Interviewer: The antibody Fv covers a mostly helical face of an antibiotic biosynthesis monooxygenase from Gammaproteobacteria, with a strand along one edge.

The target sequence is: MIAVIFEARAMPDQQGRYLALAAELKAQLSQIAGFIEIERFQSLSTEGKVLSLSWWESEEAVRAWKCHPQHLAAQREGRATIFSHYRIRVAQLLREYSSDSRKCSHV

The starting design is: VH: EVQLQQSGPELVKPGASVKISCKASGYDITLYLMNWMKQSPEKSLEWIGEINPYNGLTTDNQKFKAKATLTVDKSSSTAYMQLKSLTSEDSAVYYCARGIFDYWGQGTSVTVSS VL: DIVLTQSPASLAVSLGQRATISCRASESVLDGDTDWLQWYQQKPGQPPKVLIYAADNLASGVPARFSGSGSGTDFSLNIHPVEEDDIAMYFCQQAFDYPLTFGGGTKLEIK

Backbone model:
Amino acid sequence: MIAVIFEARAMPDQQGRYLALAAELKAQLSQIAGFIEIERFQSLSTEGKVLSLSWWESEEAVRAWKCHPQHLAAQREGRATIFSHYRIRVAQLLREYSSDSRKCSHV
Amino acid sequence: EVQLQQSGPELVKPGASVKISCKASGYDITLYLMNWMKQSPEKSLEWIGEINPYNGLTTDNQKFKAKATLTVDKSSSTAYMQLKSLTSEDSAVYYCARGIFDYWGQGTSVTVSS
Amino acid sequence: DIVLTQSPASLAVSLGQRATISCRASESVLDGDTDWLQWYQQKPGQPPKVLIYAADNLASGVPARFSGSGSGTDFSLNIHPVEEDDIAMYFCQQAFDYPLTFGGGTKLEIK
């Protein structure tokens, strides 16, 4: 399972554009084989900084989305005019734990 | 289906202006940048600039900044390029193309005759 | 400006043979793992048609006999086997940095 971690700050006049593109791209994501989920977060420590976290079954699925024409178009615009700063990290999940697995093992 | 339909050929005199249209159909024009290209008789391609139909902001090639003005009308899904102070060097075929250049208009021939 | 140098300027190949067109960028067009380089085909009297996105991604509806390769500054378009329908001009183009720029073109002919 692969995490794609996108950190970015939009130019002041580009936040509305970012949200509009993000919403449209989310609709396209559901059609990509191997897409699991995506969520966006706002930084508590750095004003205007957002994080997009997406989960994928494989690197092949990530590549299919990266090369999707609508995503490529958005990436070019983002690089060019939307973001003052961005960073992308691709990571492999080693282990997963959650509160849903916290159950009494004694009946 | 995605289609970009450009306005017809222009035959104009030196010093005139021309406004070329590029009407988009089959998609939401605000989701993609709109690019404009010049192809001169030597068949070289030059990027003129691009406009974001969502907010009207442009990025211009400095070479064409005094020559070309890019605009968009979201309500008609139509992008425009105005070329001014035309000379024979402006005689070319002009294209619009969206986003990552996956769809192009059919081209608009501009001929500046003395 | 990023200059794209295509070679050869003109190429004549026999039907069924391999055609290879080169594009060299004056600066790297790689951002992360995306090479911002496209390939286009233009037939006489027609607009350019995209063949390859991001160096090696075949566009929808383009025959599998077209392929792209390379990264950074050196790129190739490969056509194998060459067919009569492939008589055209071919251009590379970078979308890495402004101004966007095109290669000078390569004319493909059948000998």
């Amino acid at each position: 399972m692969i995490a794609v971690i996108f950190e970015a700050r939009a130019m002041p006049d580009q936040q509305g554009r970012y949200l509009a593109l993000a919403a449209e791209l989310k609709a396209q994501l559901s059609q990509i084989a191997g897409f699991i989920e995506i969520e966006r977060f706002q930084s508590l420590s750095t004003e205007g900084k957002v994080l997009s976290l997406s989960w994928w079954e494989s690197e092949e699925a990530v590549r299919a989305w990266k090369c999707h024409p609508q995503h490529l178009a958005a990436q070019r615009e983002g690089r060019a005019t939307i973001f003052s700063h961005y960073r992308i990290r691709v990571a492999q999940l080693l282990r997963e734990y959650s509160s849903d697995s916290r159950k009494c093992s004694h009946v | 289906e995605v289609q970009l339909q450009q306005s017809g050929p222009e035959l104009v005199k030196p010093g005139a202006s021309v406004k070329i249209s590029c009407k988009a159909s089959g998609y939401d024009i605000t989701l993609y940048l709109m690019n404009w290209m010049k192809q001169s008789p030597e068949k070289s391609l030059e990027w003129i600039g691009e406009i974001n139909p969502y907010n009207g902001l442009t990025t211009d090639n400095q070479k064409f900044k005094a020559k070309a003005t890019l605009t968009v009308d979201k309500s008609s899904s139509t992008a425009y390029m105005q070329l001014k102070s035309l000379t024979s060097e402006d005689s070319a075929v002009y294209y619009c193309a969206r986003g990552i250049f996956d769809y192009w208009g059919q081209g608009t021939s501009v001929t500046v005759s003395s | 400006d990023i200059v794209l140098t295509q070679s050869p300027a003109s190429l004549a190949v026999s039907l069924g043979q391999r055609a290879t067109i080169s594009c060299r960028a004056s600066e790297s067009v790689l951002d992360g793992d995306t090479d911002w380089l496209q390939w286009y085909q233009q037939k006489p009297g027609q607009p350019p048609k995209v063949l390859i996105y991001a160096a090696d991604n075949l566009a929808s509806g383009v025959p599998a006999r077209f392929s792209g390769s390379g990264s950074g500054t050196d790129f190739s378009l490969n056509i194998h086997p060459v067919e009569e329908d492939d008589i055209a001009m071919y251009f590379c183009q970078q979308a890495f940095d402004y101004p966007l720029t095109f290669g000078g073109g390569t004319k493909l002919e059948i000998k």

How should we read what follows?

Designer: All structures and binding effects here are computed, not measured. H: and L: mark the binder's heavy and light chains, and target residues have no prefix. Numbering is sequential along each chain, with no antibody scheme. Each mutant is built on and compared with the working design, the best so far.

Interviewer: What does L:Y98→I do in CDR-L3?

Designer: The predicted effect is negative. The tyrosine rests against A80, whereas isoleucine finds no steady partner, probably because it lacks the ring's reach.

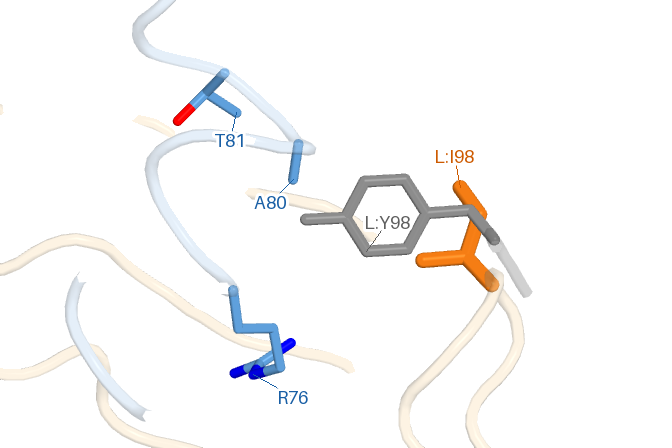
L:Y98→I near R76, A80 and T81, with the old side chain gray, the new one orange and target residues blue. The close-ups each come from a single predicted structure, whose polar contacts are dashed; the text follows the consensus of the predictions, so the two can differ.

Interviewer: And L:F96→Y, in the same loop?

Designer: The predicted effect is neutral, so phenylalanine stays. Either ring lies against R79, and the backbone hydrogen bond to that arginine persists. The added hydroxyl seems to offer nothing.

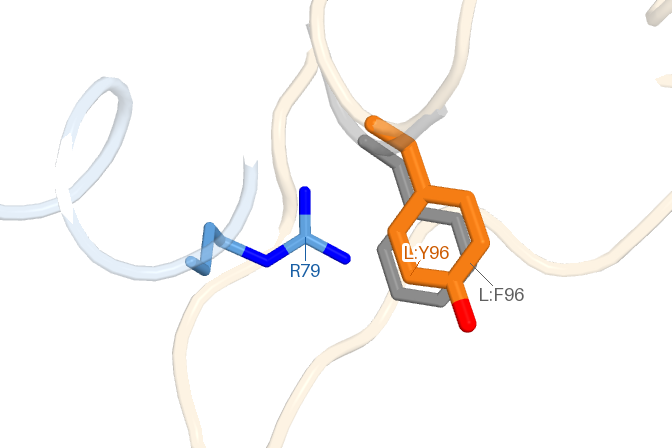
L:F96→Y beside R79.

Interviewer: What about H:Y54→N in CDR-H2?

Designer: It is predicted to destabilize the complex. Tyrosine spreads across G16, R17 and A20, while asparagine reaches only R17. Glycine and alanine leave a flat patch of helix that a broad ring likely covers better.

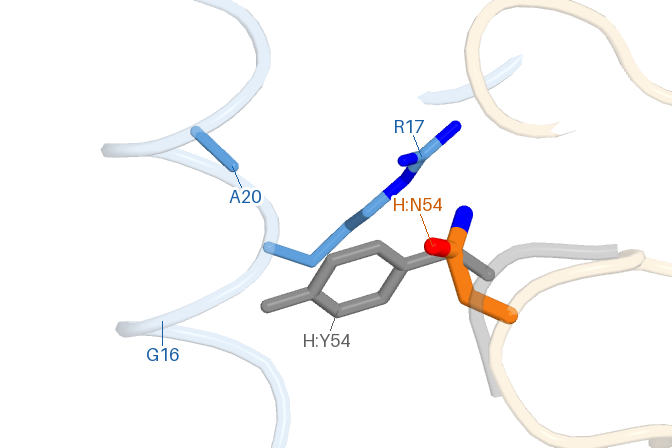
H:Y54→N with G16, R17 and A20.

Interviewer: How does H:Y32→S fare in CDR-H1?

Designer: Its predicted effect is negative. Serine gives up the ring's packing on Q70 and A73 and only grazes R17. H:Y54 also loses A20, so the ring may help seat the neighbouring loop.

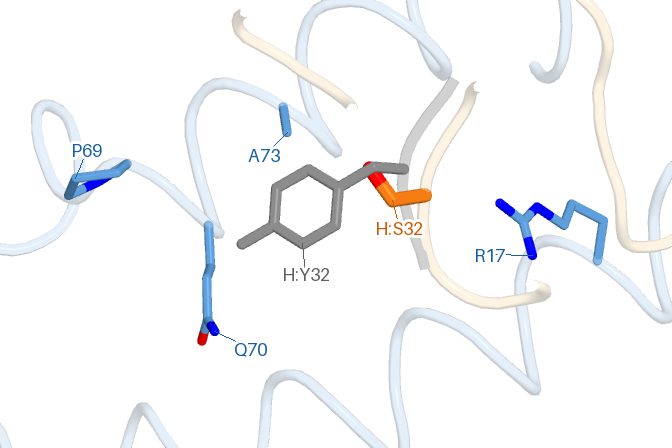
H:Y32→S among R17, P69, Q70 and A73.

Interviewer: Suppose H:Y54→R comes with L:Y98→L.

Designer: The pair is predicted to destabilize the complex greatly. No reliable binding arrangement emerges, so the new contacts are unknown. The rings covering G16, R17, A20 and A80 are gone, and arginine might repel R17, but I cannot divide the blame.

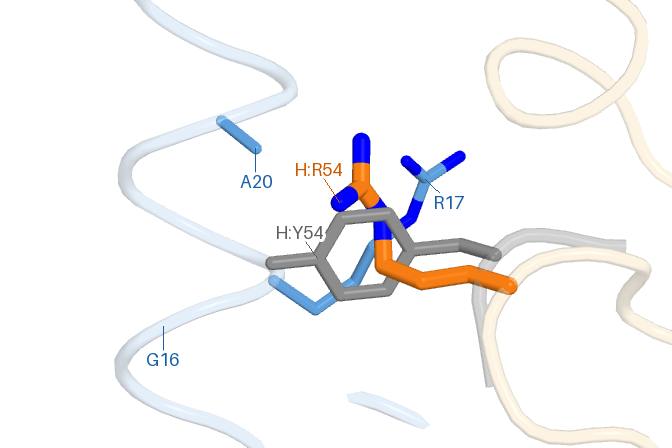
H:Y54→R with G16, R17 and A20.

Interviewer: And H:L33→K in CDR-H1 with L:D33→G in CDR-L1?

Designer: The predicted effect is strongly negative, and the binder's placement is uncertain. Leucine normally leans on E77, while aspartate forms a salt bridge with K66. Glycine cannot make that bridge, and lysine may sit badly near R76, though neither substitution is isolated.

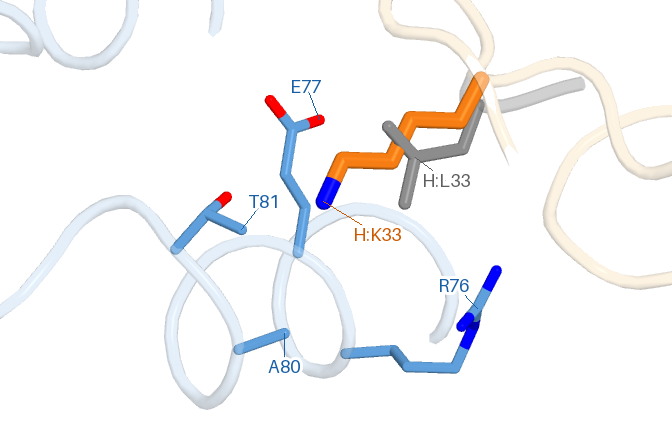
H:L33→K, laid onto the earlier design's pose, with R76, E77, A80 and T81.

Interviewer: What happens with L:D33→E alone?

Designer: The predicted effect is negligible, and aspartate stays. The longer glutamate keeps the salt bridge to K66, though it loses the packing and backbone hydrogen bond there. Preserving the charge may be enough to compensate.

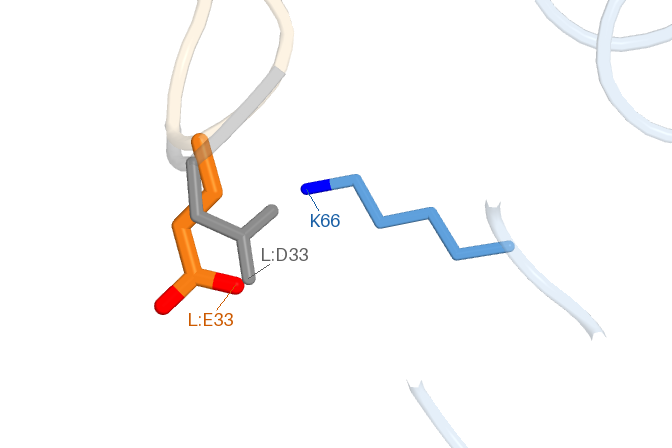
L:D33→E beside K66.

Interviewer: Take H:T30→A in CDR-H1 with H:D102→W in CDR-H3.

Designer: Together they are predicted to destabilize the complex. Alanine keeps the backbone hydrogen bond to R17, and tryptophan packs on P69, which aspartate only brushes. Elsewhere, H:L31 and L:Y53 gain hydrogen bonds to R17 and C67, and L:Y98 reaches T81. These contacts don't explain the setback.

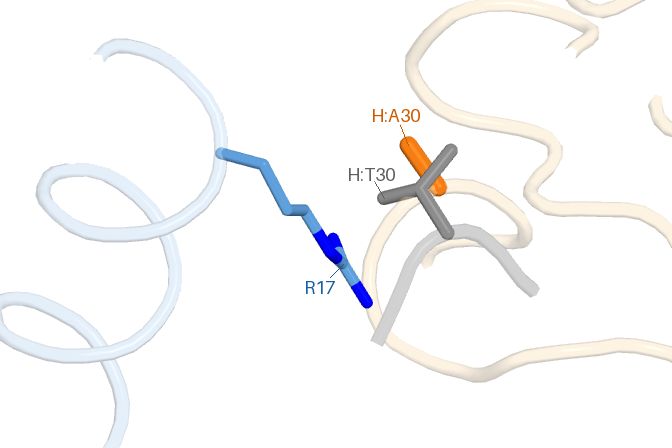
H:T30→A beside R17.

Interviewer: How about H:I100→M in CDR-H3 with L:D33→Y?

Designer: The predicted effect is positive, and this mutant becomes the working design. Flexible methionine keeps isoleucine's contacts with L72 and A73 and extends to R76. Tyrosine sacrifices the K66 salt bridge, but keeps the packing and backbone hydrogen bond and reaches I88 on the strand.

H:D102 and L:T34 also settle against P69 and K66, while H:Y54 loses G16 and A20 and L:D31 loses its hydrogen bond to Y86. Wider nonpolar coverage plausibly outweighs those losses, though the substitutions share the credit.

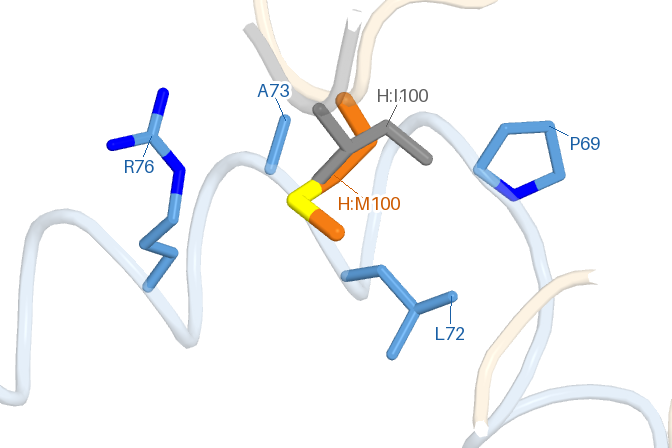
H:I100→M with P69, L72, A73 and R76.

Interviewer: What does L:N57→K do in CDR-L2?

Designer: It is predicted to destabilize the complex severely. Lysine touches C67 just as asparagine does, but the new contacts of H:D102 and L:T34 disappear. A positive charge near R63 is a likely cause.

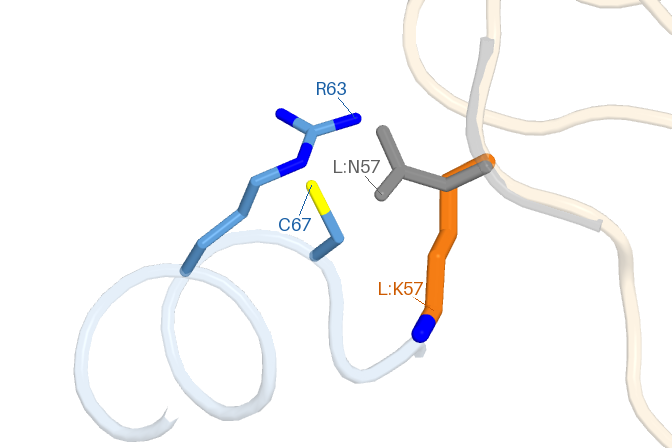
L:N57→K with R63 and C67.

Interviewer: And L:N57→Y?

Designer: This one is predicted to stabilize the complex, so it joins the working design. Tyrosine retains C67 and adds R63 and A64. An uncharged ring can lie along an arginine without repulsion, which may explain the contrast with lysine.

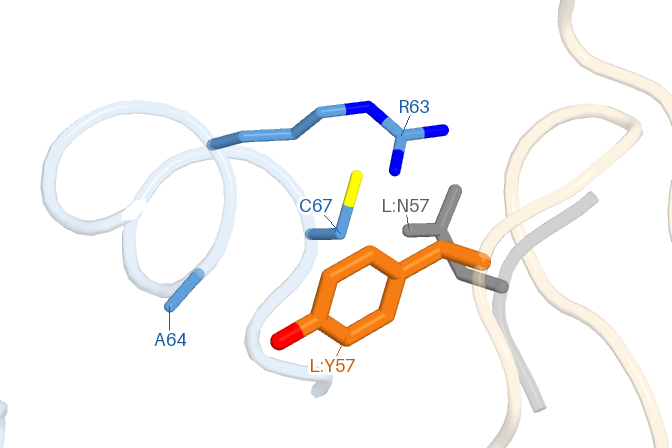
L:N57→Y with R63, A64 and C67.

Interviewer: What if L:Y33→V is combined with L:F96→Y?

Designer: The predicted effect is negative. Valine still touches K66 but loses the backbone hydrogen bond and I88. L:T34 gains a hydrogen bond to K66, while H:M100 loses R76 and L:D31 stops packing on R79. L:Y96 keeps the R79 contacts and is neutral alone in the starting design, so I suspect the short valine.

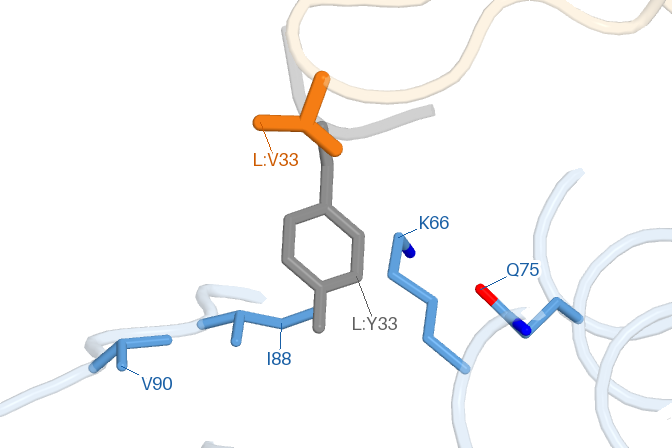
L:Y33→V with K66, Q75, I88 and V90.

Interviewer: Next door in CDR-L1, what about L:T34→I?

Designer: The predicted effect is essentially nil, and threonine remains. Isoleucine keeps the K66 contact and adds L72, but other binder residues already cover that leucine, perhaps leaving little to gain.

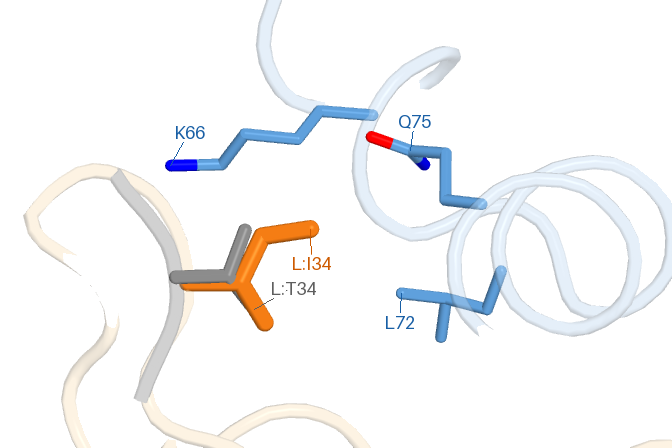
L:T34→I with K66, L72 and Q75.

Interviewer: And L:A54→I in CDR-L2?

Designer: Predicted stability hardly moves, so alanine stays. Alanine just skims C67, while isoleucine presses on C67 and L72. However, L:W36 loses L72 and L:Y57 loses A64, which looks like an even trade.

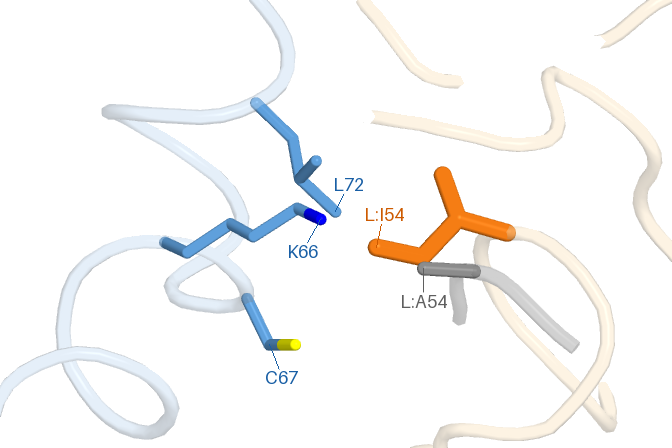
L:A54→I with K66, C67 and L72.

Interviewer: What does L:A95→L do in CDR-L3?

Designer: Its predicted effect is neutral, and it is not kept. Leucine turns faint contact with R76 and R79 into packing on R76, an arginine that may already be well enough enclosed.

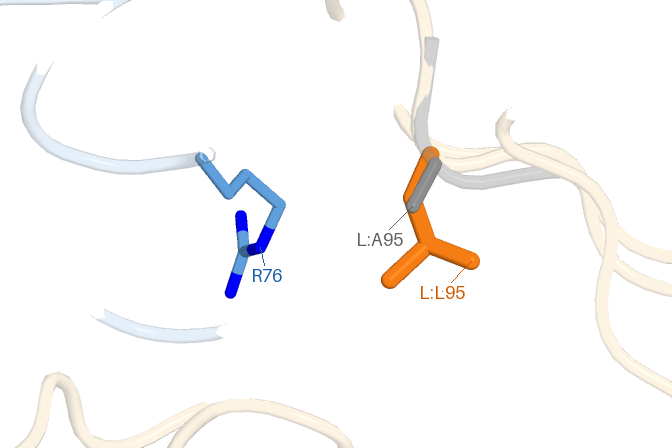
L:A95→L beside R76.

Interviewer: Consider L:W36→E in the framework with L:Y57→F.

Designer: The predicted effect is sharply negative. Glutamate forms a salt bridge with R79 but abandons tryptophan's packing on L72, Q75 and R76. Phenylalanine holds A64 and C67 but loses R63.

The surrounding contacts shift too: CDR-L3 gains contacts with R76 and R79, while H:Y32, H:M100 and L:D31 lose packing on A73, R76 and R79, respectively. Removing the large central ring seems the likelier cause, although the substitutions come only as a pair.

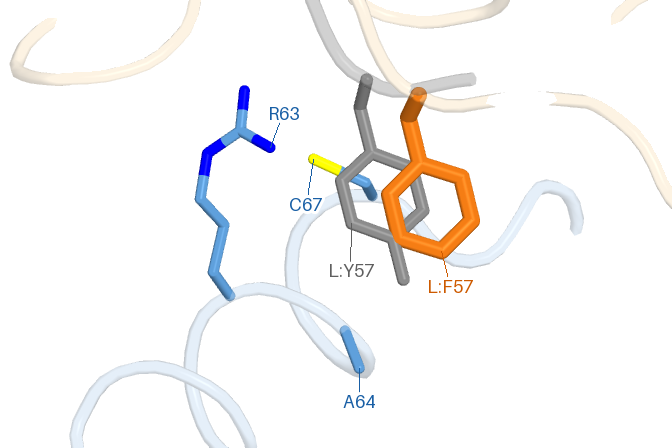
L:Y57→F with R63, A64 and C67.

Interviewer: What about H:D28→K with H:L31→V, both in CDR-H1?

Designer: They are predicted to stabilize the complex, and both are kept. Aspartate has no stable partner, whereas lysine lies against E24 and forms a salt bridge with it. Valine keeps leucine's E24 contact and adds Q70, and H:Y54 regains A20. Pairing opposite charges is an appealing explanation, but valine may contribute too.

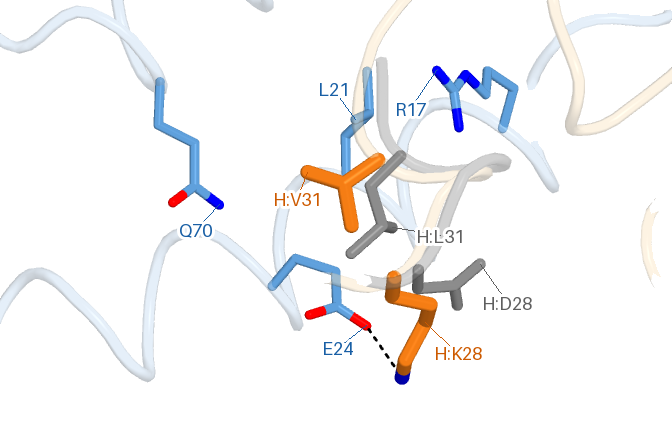
H:L31→V and H:D28→K with R17, L21, E24 and Q70.

Interviewer: Which design comes out best overall?

Designer: The one carrying H:D28→K, H:L31→V, H:I100→M, L:D33→Y and L:N57→Y. Its predicted effect relative to the start is strongly positive, and its interface is modelled with confidence.

Its sequence is: VH: EVQLQQSGPELVKPGASVKISCKASGYKITVYLMNWMKQSPEKSLEWIGEINPYNGLTTDNQKFKAKATLTVDKSSSTAYMQLKSLTSEDSAVYYCARGMFDYWGQGTSVTVSS VL: DIVLTQSPASLAVSLGQRATISCRASESVLDGYTDWLQWYQQKPGQPPKVLIYAADYLASGVPARFSGSGSGTDFSLNIHPVEEDDIAMYFCQQAFDYPLTFGGGTKLEIK

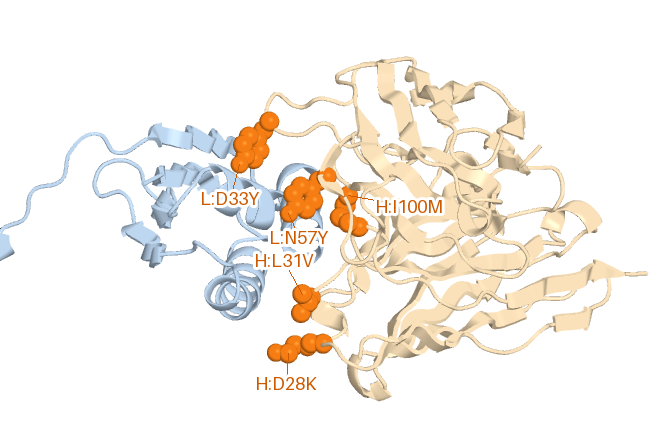
The final complex, with the target pale blue, the binder pale orange and side chains that differ from the start as orange spheres.

Interviewer: So what does this target want from a binder?

Designer: The predictions favor broad rings against its helices: H:Y32 on Q70 and A73, H:Y54 on R17 and A20, L:Y57 on R63, A64 and C67, and L:Y98 on A80. At L:96, phenylalanine or tyrosine serves against R79. Paired substitutions also support L:W36 and H:M100 over L72 and R76, L:Y33 reaching from K66 to I88, and H:K28 with H:V31 near E24.

The acidic H:E50, L:D31 and L:D56 pair with R76, R79 and R63 in the final model, although no mutant tests them. The predictions argue against shrinking the contacting rings or placing a positive charge at L:57, and they show no clear gain from extra bulk at L:34, L:54 or L:95.